# Mutating a minibinder against a Malus leucine-rich repeat protein

The target is a leucine-rich repeat-containing N-terminal plant-type domain-containing protein from Malus.

Target sequence: MSSNHFHGPIPSSFFMHAWNLTSFNVSNNAFSRYIPSSICLHSNPLIKVLDFSSNQFSGNIYHGFGRCSKLQIFHAGHNNLSGLFPEDIYNATKLEEVAVPLNSLYGGISHKIVNLTNLAILDLSFNQLSAVIPHGLGKLSRLKIVKLDFNILQGSLPQSLMNCTSLVELRLGQNNLE

Starting binder: SIFDKLVDLYKEKLEKFPDFSIEEYESGDSRIVIFEAGNKIRLFFKDGDDVRLYNFNKNEEDLKRFRKIKEELLKSF

Every structure and binding outcome here is a computational prediction, not a measurement.

## The binder's loops and periphery

The first candidate carries D29E, in a binder loop, and D47G, in strand 3. Neither aspartate steadily touches the target. Predicted affinity is higher, and this becomes the parent sequence. The new residues make no steady contact either. In helix 1, binder Leu9 gains the target's Gln159, while Lys13 trades hydrogen bonds with target Met162 and Asn163 for packing on Met162. Any benefit seems indirect.

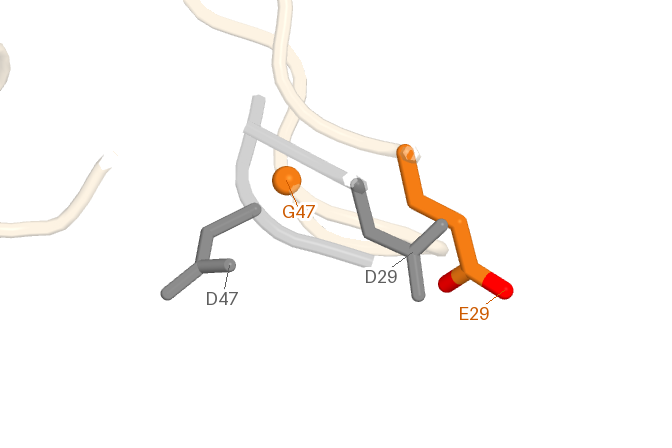
D29E and D47G, with old side chains gray and new ones orange; no target residue (blue in these close-ups) is near enough to draw. Only one of the repeated predictions is pictured each time, with dashes for its possible hydrogen bonds; the discussion ignores those that don't recur across predictions.

Next come D49L and R65F. The binder's loop residue Asp49 packs against the target's Gln174 and shares a backbone hydrogen bond with it; Arg65, in helix 2, grazes target Val168. Predicted affinity is far lower, with no reliable binding pose. Replacing two charges with greasy groups may be unfavorable at these positions.

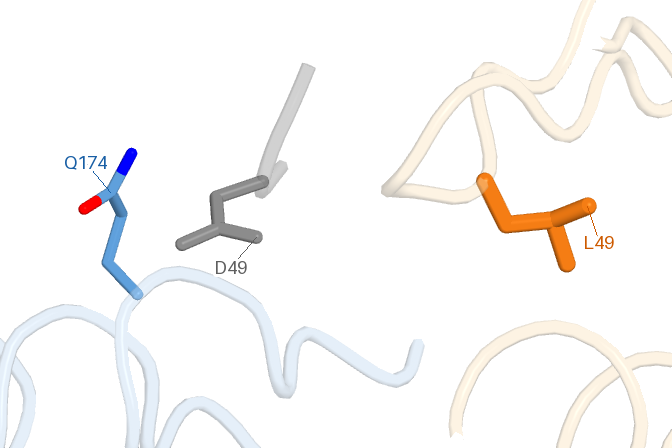
D49L beside target Gln174, overlaid on the parent's pose.

N57A, in strand 4, joins K70F and L73F, in helix 2. None of the original residues has a lasting target contact. The candidate has much lower predicted affinity and cannot be placed confidently. Contacts do not explain this, though two added rings might disturb the binder's fold.

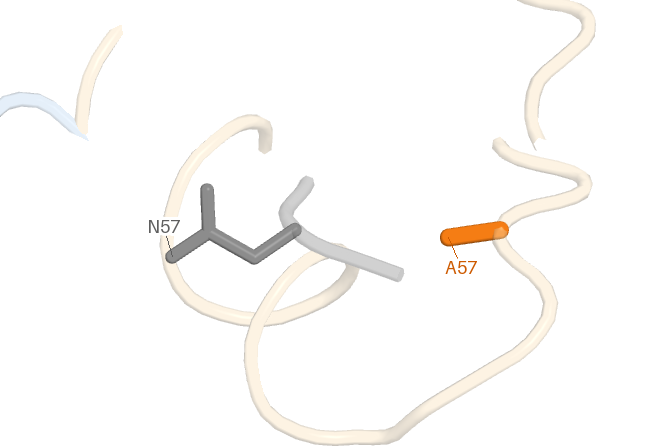
N57A overlaid on the parent's pose, with no target residue close enough to show.

## Strand 4 and the loop leading into it

R52I, L53F and E71G come together. In strand 4, binder Arg52 lies against the target's like-charged Arg171, and Leu53 packs on target Leu170 while pairing with its backbone. Glu71, in helix 2, has no steady partner. Predicted affinity is higher, so all three mutations enter the parent sequence.

Ile52 still packs on Arg171, plausibly without the repulsion, and Phe53 adds target Leu167, which binder Asn55 stops packing against. Gly71 makes no steady contact. Binder Asp49 gains packing on target Phe150 and exchanges its backbone pairing with Gln174 for another hydrogen bond to that residue. No mutation can be credited alone.

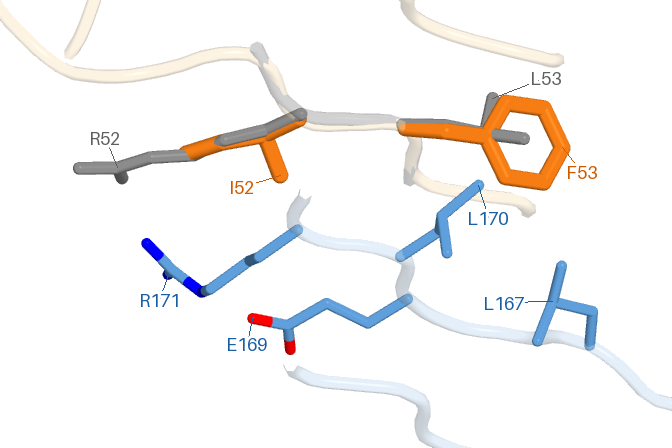
L53F and R52I with target Leu167, Glu169, Leu170 and Arg171.

D49R and Y54H alter the binder's contact with target Phe150 and Gln174, along with Tyr54, which rests on target Glu169. The result is far lower predicted affinity. Arg49 hydrogen-bonds to Gln174 and the backbone of target Asn175 but loses Phe150; His54 still meets Glu169. The extra hydrogen bonds may not compensate for reversing a charge and shrinking a ring.

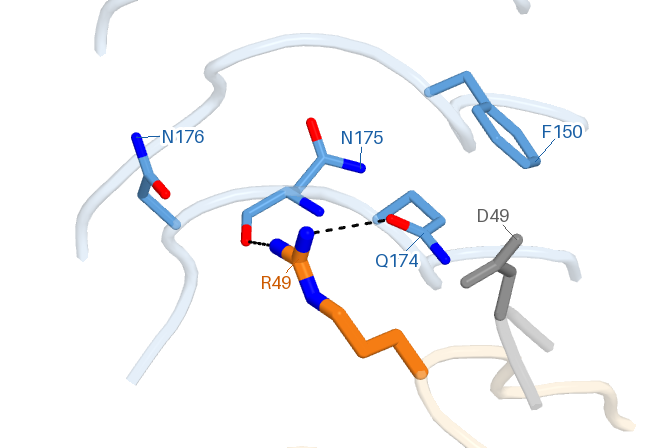
D49R with target Phe150, Gln174, Asn175 and Asn176.

V51S, F53N and N55W change the binder residues whose backbones pair with target Leu172, Leu170 and Val168, respectively. Val51 also packs on target Gly173, and Asn55 hydrogen-bonds to the target's Leu167 backbone. Predicted affinity is much lower, and no dependable pose emerges. Serine and asparagine probably cover this largely nonpolar edge poorly, while tryptophan cannot reproduce asparagine's hydrogen bonding.

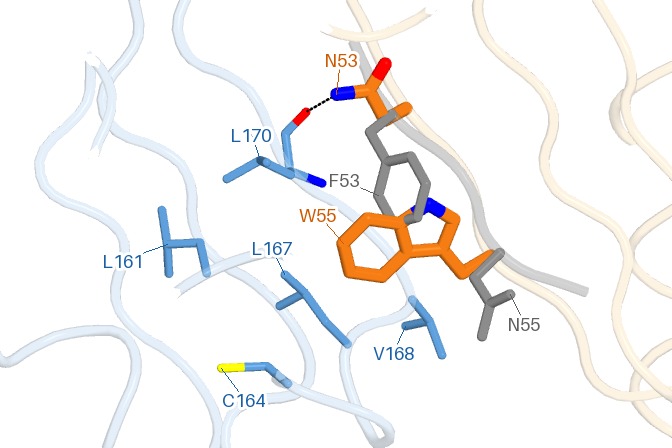
N55W and F53N with target Leu161, Cys164, Leu167, Val168 and Leu170.

## Helix 1 and the paired strand

Another candidate combines K5S with D49G. Binder Lys5 only brushes target Glu178, whereas Asp49 engages Phe150 and Gln174. Predicted affinity is lower. Ser5 remains marginal, Gly49 has just a backbone bond to Gln174, and binder Leu6 loses target Leu170. Reduced packing is a likely cause.

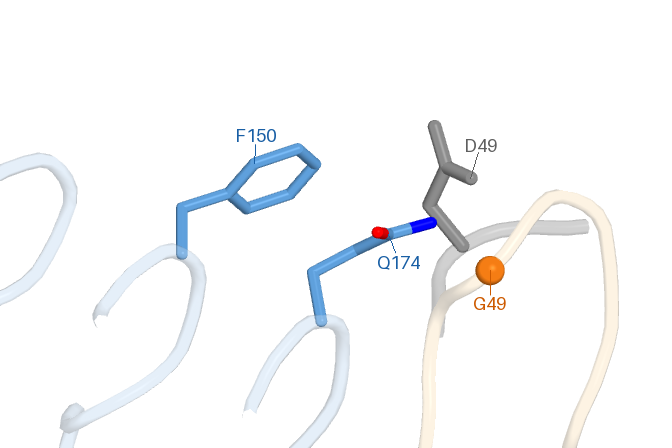
D49G with target Phe150 and Gln174.

L9W, D49Y and I52L act on three sites: binder Leu9 against target Gln159 and Met162, Asp49 against Phe150 and Gln174, and Ile52 against Arg171. This combination has far lower predicted affinity. Trp9 additionally reaches target Leu157 and Pro158, Tyr49 keeps the packing but loses the hydrogen bond, and Leu52 stays on Arg171. The larger rings may fit poorly despite touching more of the target.

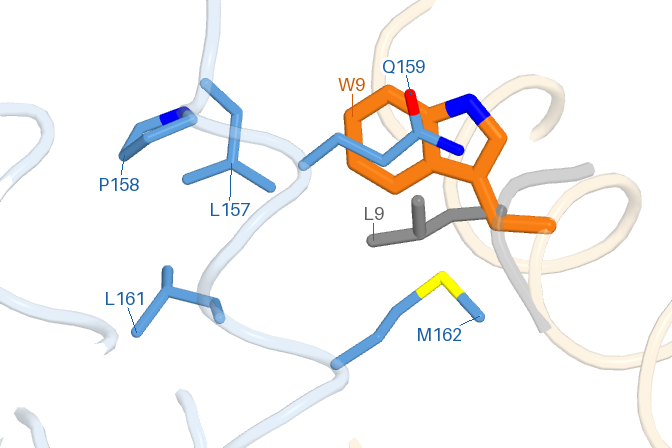
L9W with target Leu157, Pro158, Gln159, Leu161 and Met162.

D49Y recurs with L6H and Y10I. Besides Asp49's contacts, these affect binder Leu6, on target Leu157 and Leu170, and Tyr10, on target Met162. Predicted affinity is again much lower, this time without a trustworthy pose. A polar histidine between leucines is one plausible liability.

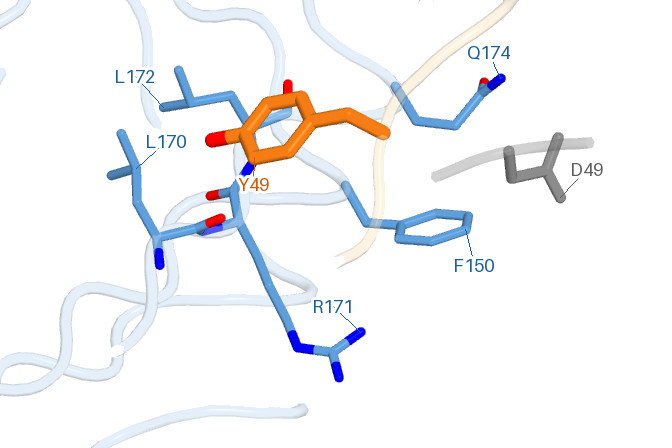
D49Y overlaid on the parent's pose, with target Phe150, Leu170, Arg171, Leu172 and Gln174.

D49G is now combined with I52R and F53L. The outgoing binder residues touch target Phe150 and Gln174, Arg171, and Leu167 and Leu170, respectively. Lower predicted affinity follows. Gly49 has only backbone pairing, and Arg52 again faces a like charge; either could be responsible. Leu53 gives up Leu167, which binder Asn55 picks up, and binder Leu9 loses target Gln159.

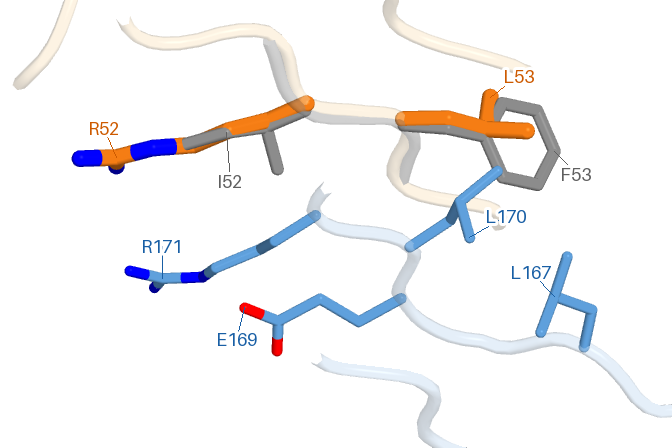
F53L and I52R with target Leu167, Glu169, Leu170 and Arg171.

L6M and V51H replace binder Leu6, packed on the target's Leu157 and Leu170, and Val51, which meets Leu172 and Gly173. Predicted affinity is far lower, and the binder's placement is uncertain. Histidine may be too bulky and polar beside Gly173, although methionine could also contribute.

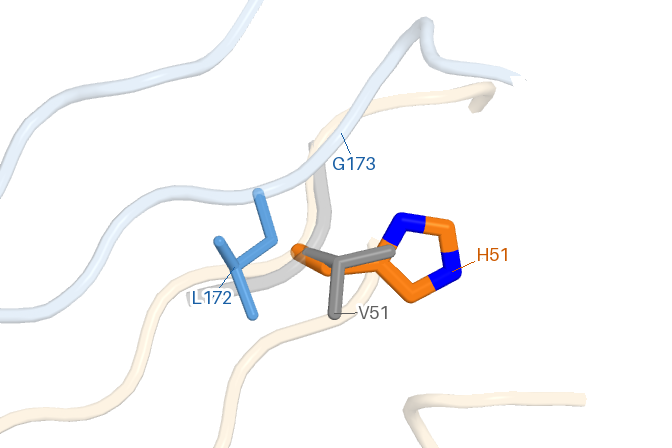
V51H with target Leu172 and Gly173.

R31K accompanies F53L. Binder Arg31, in strand 2, has no stable contact, while Phe53 covers target Leu167 and Leu170. Here predicted affinity is higher, and the parent sequence takes both mutations. Lys31 likewise has no steady partner. Leu53 keeps Leu170, and binder Asn55 regains its packing on Leu167. The ring therefore seems dispensable, suggesting that the earlier gain with L53F owed more to R52I or E71G.

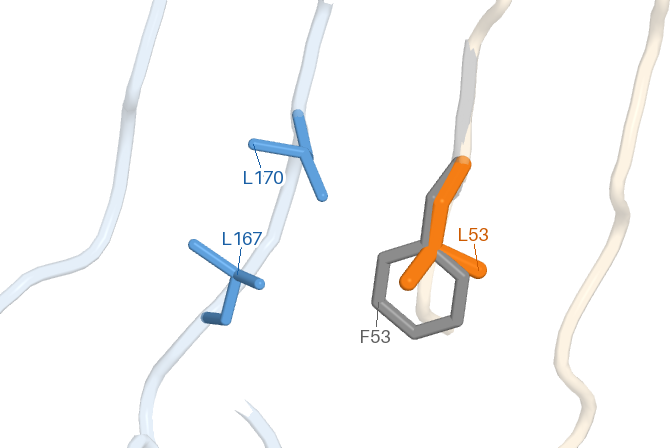
F53L with target Leu167 and Leu170.

In helix 1, I2V and L9F change binder Ile2, on target Leu157 and Leu177, and Leu9, on Gln159 and Met162. They give much lower predicted affinity. Val2 no longer reaches Leu157, and Phe9 swaps Gln159 for target Asn163. Binder Tyr10 and Lys13 stop packing on Met162, although Tyr10 bonds to its backbone, and binder Lys40 loses its bond to target Thr165. The helix probably sits less snugly.

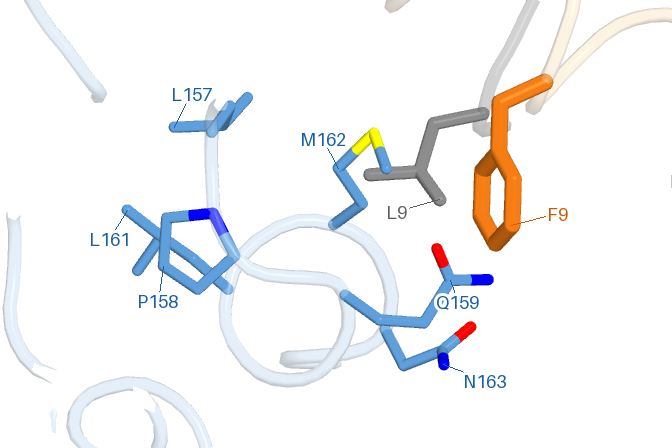
L9F with target Leu157, Pro158, Gln159, Leu161, Met162 and Asn163.

## Strand 4 and its flanking contacts

K5V, L53I and R65M are tried together. Binder Lys5 and Arg65 skim target Glu178 and Val168, while Leu53 pairs with and packs on Leu170. Predicted affinity is far lower, with no convincing pose. Isoleucine's branching near the backbone might fit badly, but the two lost charges are also suspects.

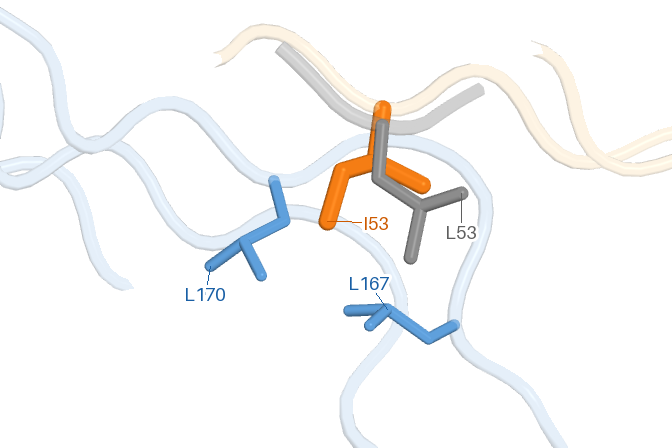
L53I overlaid on the parent's pose, with target Leu167 and Leu170.

K40R, L53F and N55D alter binder Lys40, in strand 3 and bonded to the target's Thr165 backbone, Leu53 on Leu170, and Asn55 against Leu167 and Val168. Much lower predicted affinity results, and the parent sequence stays. Arg40 has no steady contact. Phe53 reaches Leu167 again, and binder Asp49 regains backbone pairing with Gln174. Asp55 keeps Val168 but loses Leu167, likely in part because a carboxylate cannot donate a hydrogen bond. Since Phe53 was tolerated before, the other two mutations are likelier causes.

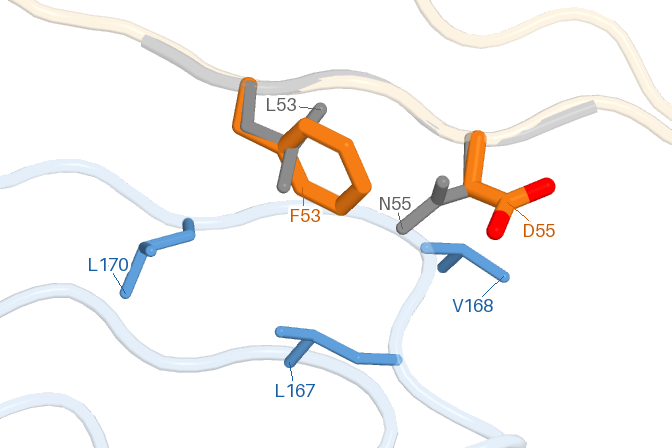
L53F and N55D with target Leu167, Val168 and Leu170.

## What the target wants from a binder

The best design carries D29E, R31K, D47G, R52I and E71G. Its modelled interface is confident, and its predicted affinity is far higher than the starting binder's.

Final binder: SIFDKLVDLYKEKLEKFPDFSIEEYESGESKIVIFEAGNKIRLFFKGGDDVILYNFNKNEEDLKRFRKIKGELLKSF

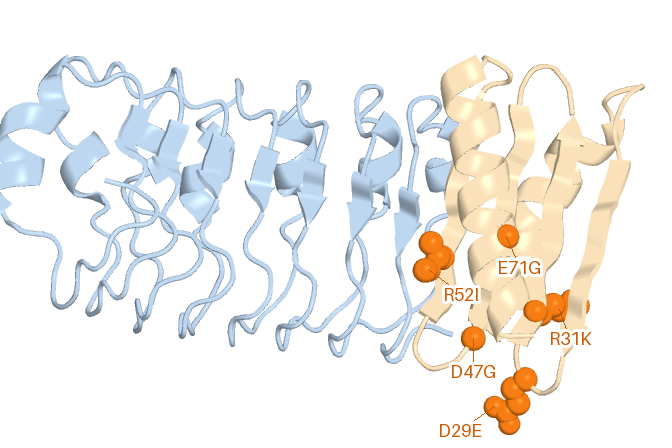
The final complex, with the target pale blue, the binder pale orange and side chains that differ from the start as orange spheres.

The predictions favor a binder strand paired with target Val168, Leu170 and Leu172. On the binder, that means compact Val51, Leu53 for packing, and Asn55 to hydrogen-bond with the target's Leu167 backbone. Position 52 appears best uncharged, as isoleucine, opposite target Arg171, while Tyr54 covers target Glu169. Binder Asp49 and Lys40 supply hydrogen bonds to target Gln174 and Thr165.

Along helix 1, the predictions favor aliphatic Ile2, Leu6 and Leu9 over the target's Leu157, Gln159, Met162, Leu170 and Leu177, with binder Tyr10 and Lys13 also on Met162.

They disfavor aromatic rings at binder position 9, polar residues at 6 and 51, an acid at 55, and the replacements tried for Asp49. Because every candidate carries several mutations, these single-position preferences remain inferences.